# Reshaping a nanobody surface against a RelE/ParE family toxin

The target is a type II toxin-antitoxin system toxin of the RelE/ParE family, from Candidatus Uhrbacteria.

Target sequence: MFQVFISDDAGEFVRSLPKDAREKMKDIFRALQFYPQTKHLRMKKLTGQEVFRIRVGRYRILCEIDGKMCRIDINAINDRKDVYR

Starting binder, a nanobody numbered sequentially along its chain: QVQLQESGGGLVQAGGSLRLSCTTSGLTSSPNPMSWFRQAPGEEREFVGAIIWTLGSADYADSVKGRFTISRDNAKNTFYLQMNSLKTEDTAVYYCAAVGSEGLNVNPSNVYWGQGTQVTVSS

The structures and the binding effects described here are all computed, and however plausible they look, none has been measured.

1. The first candidate carries two changes in CDR2 of the binder, I52->L and D59->G. The first trims and reshapes a greasy side chain; the second removes an acidic one altogether. The starting design has no dependable modelled placement on the target, so what I52 and D59 touch cannot be stated. Once both changes are made, binding is expected to stay level with that of the starting design, which remains the best design so far. The variant is not placed dependably either, so no contact explains the result.

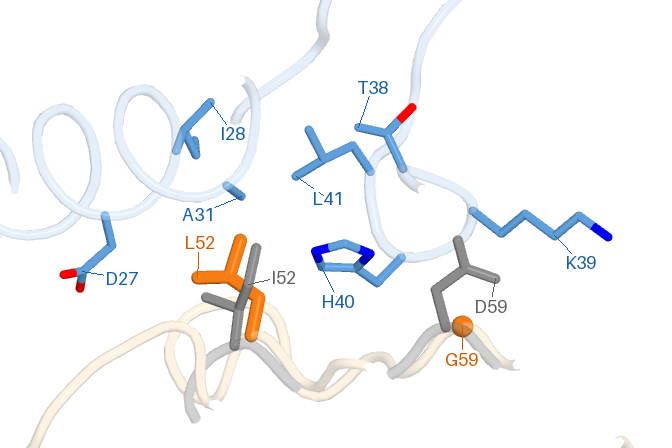
Close-up of I52->L and D59->G, with the old side chains in gray, the new ones in orange and target residues including D27, A31, K39, H40 and L41 in blue. The close-ups each come from a single predicted structure, whose polar contacts are dashed; the description keeps to bonds found in a majority of the models.

2. The next candidate puts a large aromatic side chain at two positions of the binder: N32->W in CDR1 and N105->W in CDR3. Both asparagines are small and polar, and their partners on the target are still unknown. The binding of this double variant is predicted to be weaker than that of the best design so far, so neither change is kept. The model again finds no reliable placement. Two bulky, greasy groups in place of two polar ones may simply be hard to accommodate, but the contacts cannot confirm it or say which tryptophan matters more.

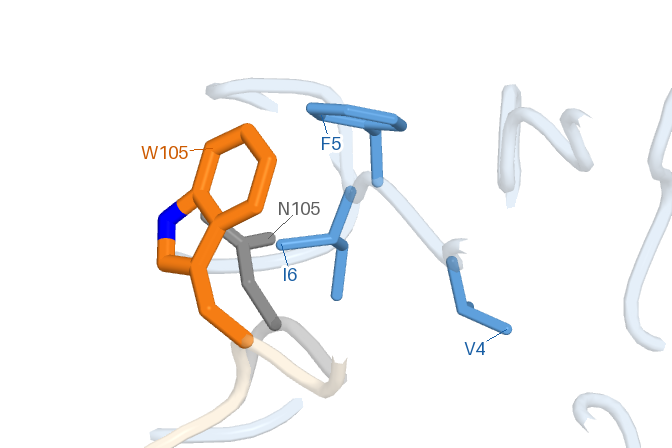
Close-up of N105->W, with target residues V4, F5 and I6.

3. Two neighbors in the binder's CDR3 change together: V106->Y, which swaps a small greasy side chain for a large aromatic one with a hydroxyl, and N107->G, which removes a side chain. What the old residues touch is, as before, unknown. Due to V106->Y and N107->G, the interaction is predicted to be reinforced, and both changes are carried forward. The binder now has a defined modelled position. Y106 lies against V4 and I6 on a target strand and F29, R30 and Q33 on a helix, while its backbone hydrogen-bonds to Q3 and to the backbone of V4. The backbone of G107 bonds to Q33. A broad aromatic ring probably suits this partly greasy surface, though the two changes are not separated.

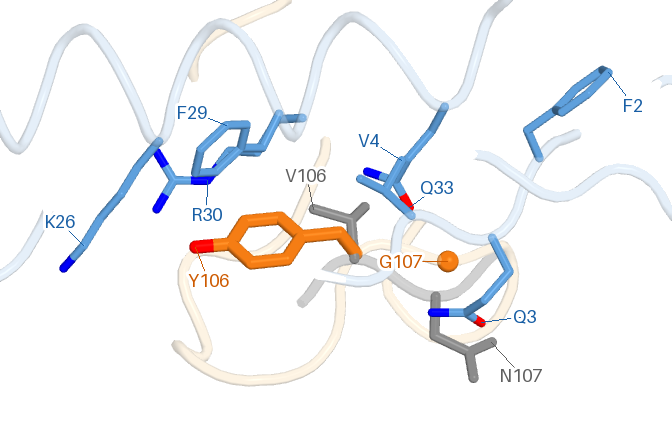
Close-up of V106->Y and N107->G, with target residues Q3, V4, F29, R30 and Q33 among those drawn.

4. This candidate makes two small changes in the binder, A58->G in CDR2 and G107->S in CDR3. A58 only grazes the target's H40, and G107 offers Q33 a backbone hydrogen bond. It seems that the variant should bind about as strongly as the best design so far, which therefore stands. S107 keeps the bond to Q33 and also rests on Q3. Nearby, the backbone of Y106 bonds to Q33 instead of Q3, P108 gains contact with Q3, and I52 loses its contact with L41. These gains and losses may roughly cancel.

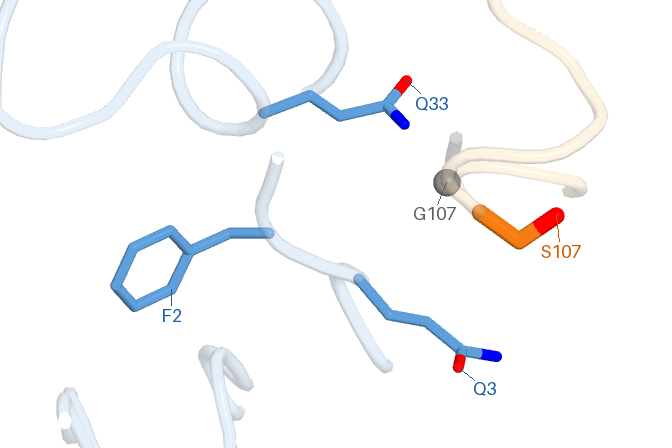
Close-up of G107->S, with target residues F2, Q3 and Q33.

5. Two CDR3 positions of the binder change here, V99->I and Y106->N. V99 sits against the target's R30 and F34. Y106 covers V4, I6, F29, R30 and Q33, with its backbone bonded to Q3 and V4. Once this variant is considered, binding is expected to fall far below that of the best design so far, and neither change is kept. The model no longer places the binder with any certainty. A likely reason is that asparagine, small and polar, cannot replace the ring's broad greasy contact, although V99->I may also contribute.

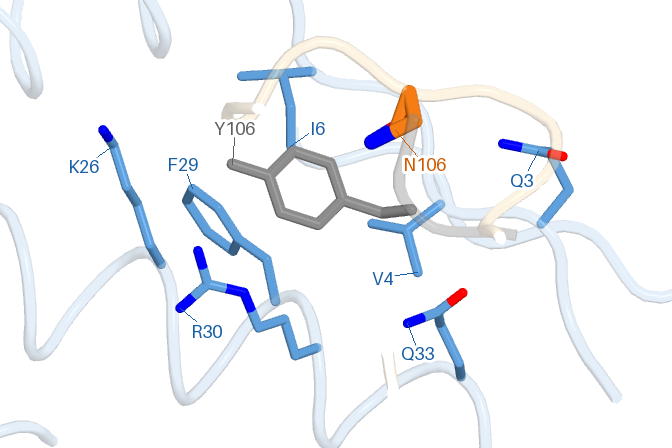
Close-up of Y106->N, the variant laid onto the earlier design's pose, with target residues including Q3, V4, I6, F29 and R30.

6. Attention moves to CDR1 of the binder, with N32->L and P33->W. N32 contacts the target's D27 and hydrogen-bonds to it, and P33 rests on R30 and A31. The variant's binding is predicted to be much weaker than that of the best design so far, and the changes are dropped. No trustworthy placement remains. Leucine cannot hydrogen-bond to D27 through its side chain, which probably hurts, but the bulk of W33 is an equally open suspect.

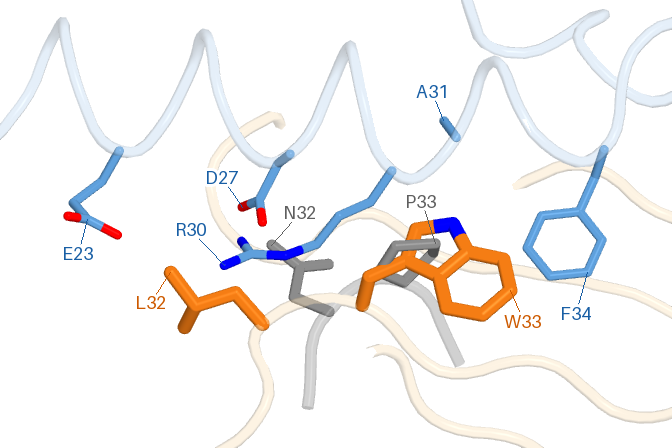
Close-up of P33->W and N32->L, with target residues E23, D27, R30, A31 and F34.

7. Here the binder takes D59->L in CDR2 and G107->F in CDR3. The side chain of D59 hydrogen-bonds to the backbone of the target's K39 and lies against K39 and H40; the backbone of G107 bonds to Q33. Due to the pair of changes, the interaction is predicted to be undermined, and the best design so far is unchanged. The variant has no dependable modelled position. Leucine gives up an acidic group beside a lysine, a plausible loss, though the large ring at 107 may matter as much.

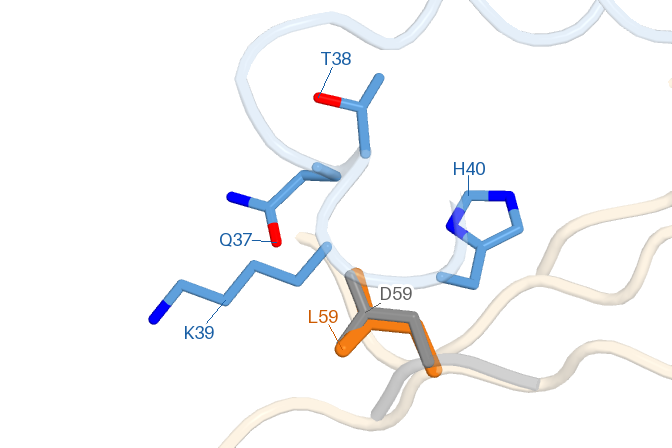
Close-up of D59->L, with target residues Q37, T38, K39 and H40.

8. The same aspartate changes again, now to a small polar residue, D59->S, together with Y106->L in CDR3. D59 has its contacts with the target's K39 and H40, and Y106 its cover over V4, I6, F29, R30 and Q33. It seems that this variant should bind less strongly than the best design so far, so the binder keeps D59 and Y106. The model loses its definite placement. Leucine is greasy but not aromatic, which suggests that greasiness alone may not replace the ring at 106; the loss of charge at 59 clouds that reading.

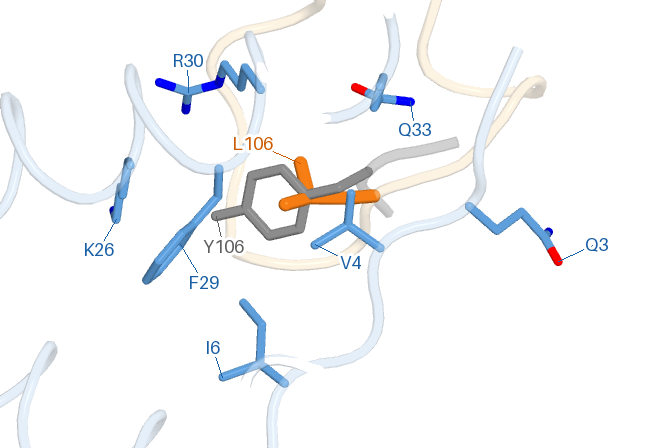
Close-up of Y106->L, with target residues including Q3, V4, I6, F29, R30 and Q33.

9. Two adjoining CDR3 residues of the binder change, G107->S and P108->V. G107 supplies the backbone bond to the target's Q33, and P108 sits against M1. Once the two are changed, binding is expected to decrease greatly relative to the best design so far, which stays in place. No reliable contacts can be read from the variant. Since G107->S was level when paired with A58->G, suspicion falls on P108->V, perhaps because valine lacks proline's rigidity. That remains an inference, as P108->V is not tried alone.

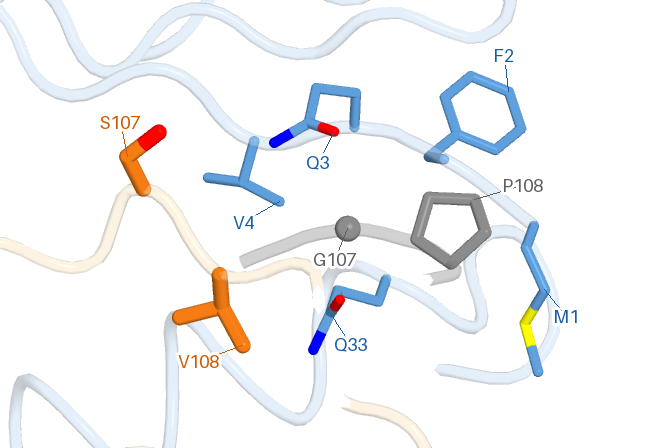
Close-up of P108->V and G107->S, the variant laid onto the earlier design's pose, with target residues M1, F2, Q3, V4 and Q33.

10. CDR2 of the binder receives L55->P and A58->E. L55 lies against the target's K24, while A58 makes only slight contact with H40. The binding of this variant is predicted to be weaker than that of the best design so far, and both changes are set aside. The modelled placement is lost. Proline's rigidity may disturb the loop, but the larger, charged glutamate is changed at the same time, and the contacts do not tell them apart.

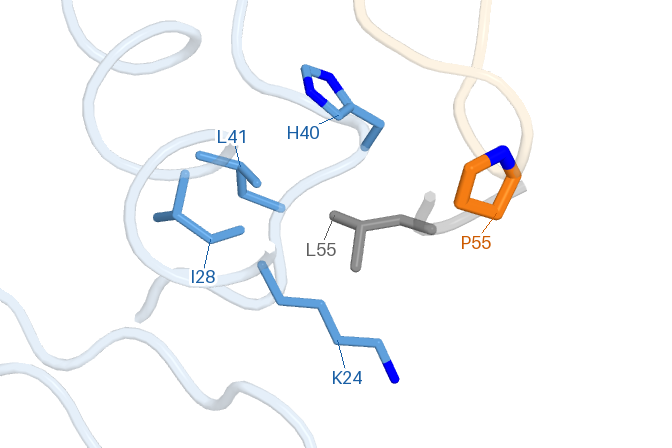
Close-up of L55->P, with target residues K24, I28, H40 and L41.

11. The next candidate combines P33->K in CDR1 with S57->L in CDR2. On the target, P33 touches R30 and A31, and the side chain of S57 hydrogen-bonds to the backbone of H40. Due to these changes, the interaction is predicted to be severely undermined, and neither goes forward. The binder again lacks a definite position. A lysine set next to R30 brings like charges together, a probable cost, while leucine at 57 cannot make the side-chain hydrogen bond that serine did.

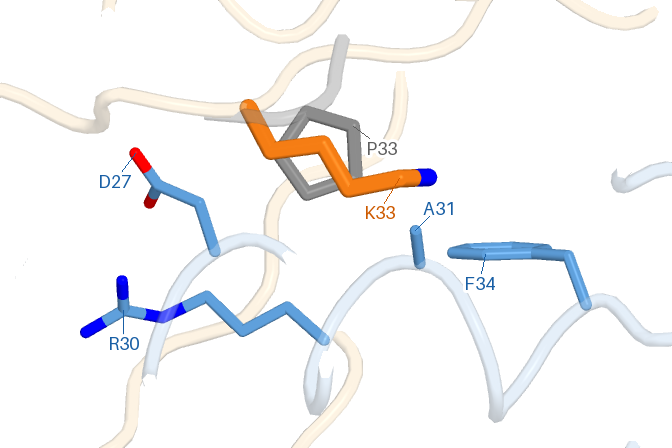
Close-up of P33->K, with target residues D27, R30, A31 and F34.

12. The same two binder positions change once more, now as P33->V and S57->T. The starting contacts are those just described: P33 on R30 and A31, S57 bonded to the backbone of H40. It seems that this variant should bind far more strongly than the best design so far, and it takes that place with both changes kept. V33 touches D27 as well as R30 and A31. T57 keeps the hydrogen bond and adds contact with H40. A97 gains contact with F34, while Y106 loses Q33. The likely gain is extra greasy surface without lost polarity, but the two changes cannot be credited separately.

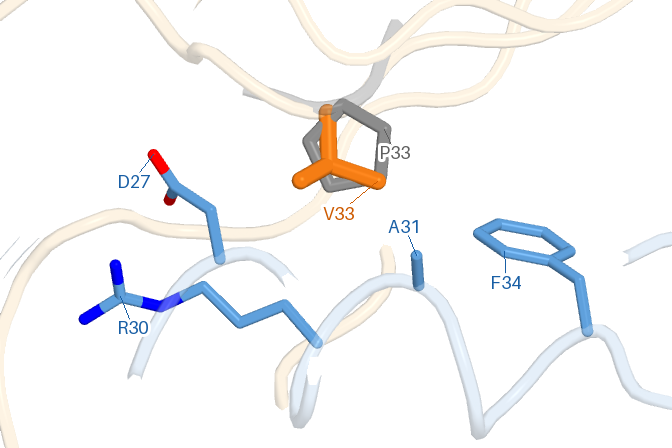
Close-up of P33->V, with target residues D27, R30, A31 and F34.

13. This candidate makes two subtractions in the binder's CDR3: Y106->F removes a hydroxyl, and P108->A shrinks a proline. Y106 covers the target's V4, I6, F29 and R30 and has its backbone bonds to Q3 and V4; P108 rests on M1. Once both are changed, binding is expected to drop far below that of the best design so far, which is retained. F106 and A108 keep no steady contact with the target, and the backbone bond to Q33 passes from G107 to S109. Perhaps this part of CDR3 shifts without its proline, but this pair alone cannot show which change is responsible.

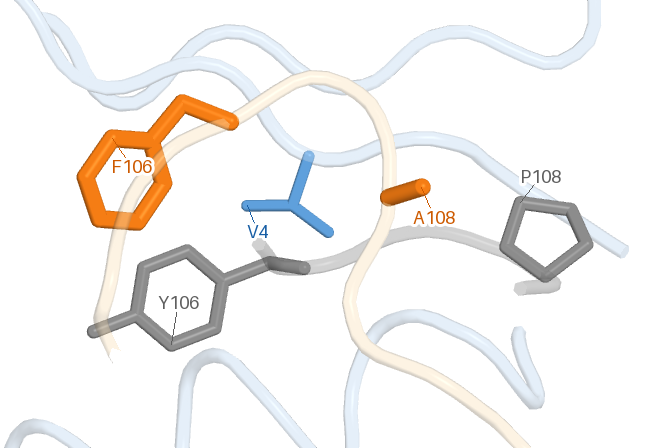
Close-up of Y106->F and P108->A, the old binder laid onto the new pose, with target residue V4.

14. The binder now takes I52->W in CDR2 and S101->G in CDR3. I52 lies against the target's A31, H40 and L41, and the backbone of S101 hydrogen-bonds to R30. The variant's binding is predicted to be much weaker than that of the best design so far, so both changes are discarded. W52 reaches A31, F34 and H40 but not L41, and G101 just grazes R30. V33 loses D27 and A31, and A50 loses H40, although D62 gains a salt bridge with K39. The bulk of tryptophan may push its neighbors out of place, but the gains and losses do not fully explain so large a drop.

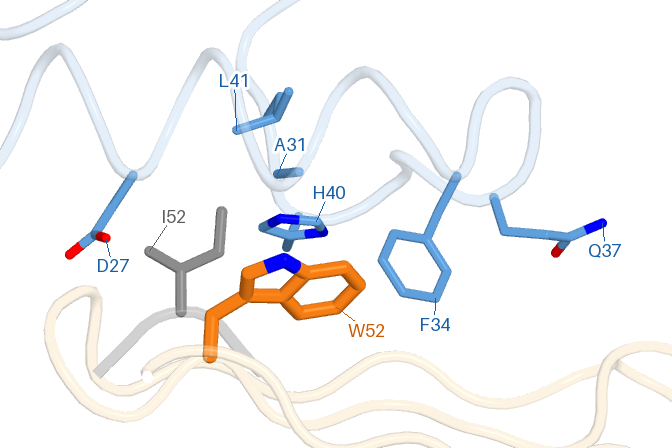
Close-up of I52->W, with target residues D27, A31, F34, Q37, H40 and L41.

15. Two polar replacements come together in the binder, T54->N in CDR2 and Y106->Q in CDR3. T54 contacts the target's D27 and hydrogen-bonds to it, while Y106 has its familiar place over V4, I6, F29 and R30. Due to the two changes, the interaction is predicted to be badly undermined, and the best design so far stands. N54 keeps the bond to D27 and touches K24, but Q106 holds no lasting contact. The bonds from T57 to H40 and from G107 to Q33 also go, while L104 moves onto K26 and I6. Since N54 still reaches D27, the loss of the ring at 106 is the likelier cause, though not an isolated one.

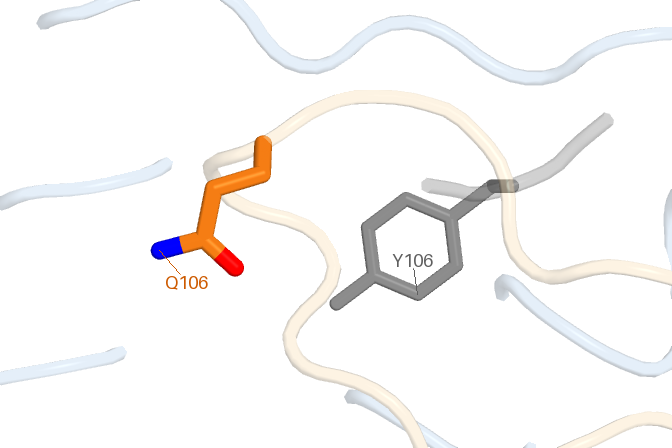
Close-up of Y106->Q, the old binder laid onto the new pose, with no target residue close enough to be drawn.

16. Y106->F returns, this time with A50->L in CDR2 of the binder. A50 sits against the target's H40, and Y106 has the contacts described above. It seems that this variant should bind about as strongly as the best design so far, which is kept. F106 retains every contact of the tyrosine and adds K26, while L50 turns from H40 to F34. T57 loses its bond to H40, and D59 gains one to the backbone of K39. The hydroxyl at 106 therefore looks dispensable in this pairing, since the aromatic ring remains. That shifts suspicion for the earlier failure of Y106->F toward its partner, P108->A.

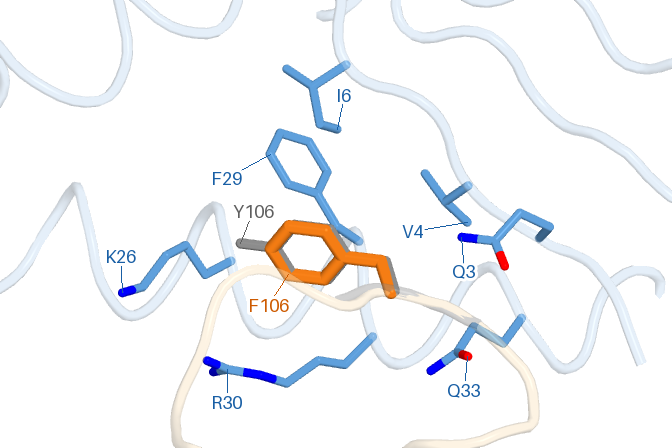
Close-up of Y106->F, with target residues including Q3, V4, I6, K26, F29 and R30.

17. This candidate joins N32->E in CDR1 of the binder to Y106->T in CDR3. N32 touches the target's D27 and hydrogen-bonds to it; Y106 covers V4, I6, F29 and R30. Once these changes are made, binding is expected to decrease greatly relative to the best design so far, and neither is adopted. The model offers no dependable placement. Glutamate would bring a negative charge toward the negative D27, and threonine is far too small to replace the ring, so either change could plausibly do harm.

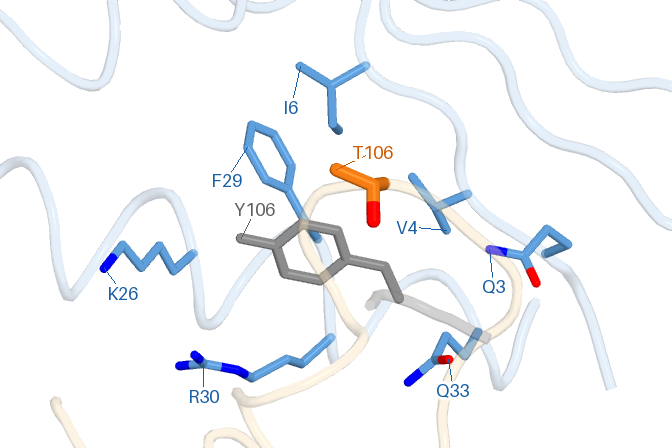
Close-up of Y106->T, the variant laid onto the earlier design's pose, with target residues including Q3, V4, I6, F29 and R30.

18. The binder takes T54->S in CDR2 and S101->R in CDR3. T54 contacts and hydrogen-bonds to the target's D27, and S101 has its backbone bond to R30. The binding of this variant is predicted to be stronger than that of the best design so far, and both changes are kept. S54 preserves the bond to D27. R101 keeps the backbone bond, rests on R30 and forms a salt bridge with E23, while N105 gains a hydrogen bond to Q3. The attraction between R101 and E23 probably outweighs the nearness of two positive charges, R101 and R30.

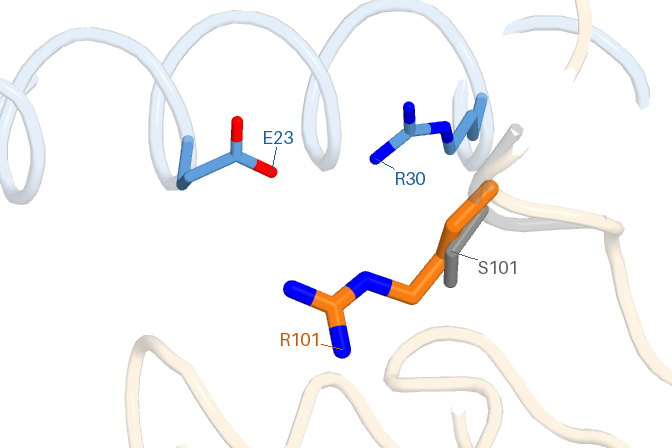
Close-up of S101->R, with target residues E23 and R30.

This last candidate is the best design overall. It carries P33->V, T54->S, S57->T, S101->R, V106->Y and N107->G, and its predicted binding is far stronger than that of the starting design.

Final binder sequence: QVQLQESGGGLVQAGGSLRLSCTTSGLTSSPNVMSWFRQAPGEEREFVGAIIWSLGTADYADSVKGRFTISRDNAKNTFYLQMNSLKTEDTAVYYCAAVGREGLNYGPSNVYWGQGTQVTVSS

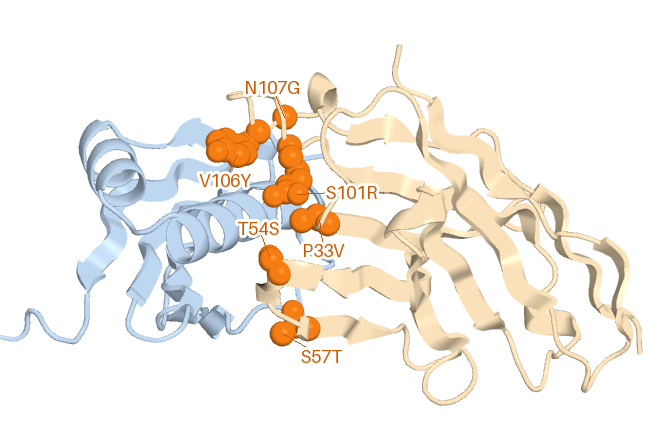
The whole final complex, with the target in pale blue, the binder in pale orange and the side chains that differ from the start as orange spheres.

What this target wants from a binder, as far as the predictions go, is an aromatic anchor ringed by small, well-matched polar contacts. The anchor is position 106, set over the target's V4, I6, F29 and R30. The predictions favor tyrosine there, and phenylalanine holds level in one pairing; asparagine, leucine, glutamine and threonine all accompany losses, though never as lone changes. Beside it, glycine or serine seems tolerable at 107, whereas phenylalanine comes with a loss. Proline at 108 looks worth keeping against M1, since both pairs that replace it fall sharply.

Around D27, the predictions favor a small polar side chain that can hydrogen-bond: asparagine at 32, and serine or threonine at 54. Tryptophan, leucine and glutamate at 32 all appear in weaker variants. Position 33, against R30 and A31, seems to want a compact greasy residue such as valine, rather than a bulky tryptophan or a positive lysine. At 57, a small side chain with a hydroxyl suits the backbone of H40, and threonine adds contact with H40 itself.

Charge deserves matching. Arginine at 101 can pair with E23, and aspartate at 59 sits well beside K39; its replacements in the placed designs come with losses, although its change to glycine in the unplaced starting design made no difference. The things to avoid are a negative charge facing D27, a positive one at 33 beside R30, and oversized side chains where the fit is close, as at 33 and perhaps 52. Because every candidate changes two positions at once, each of these lessons is a lead for single-change tests, not a settled rule.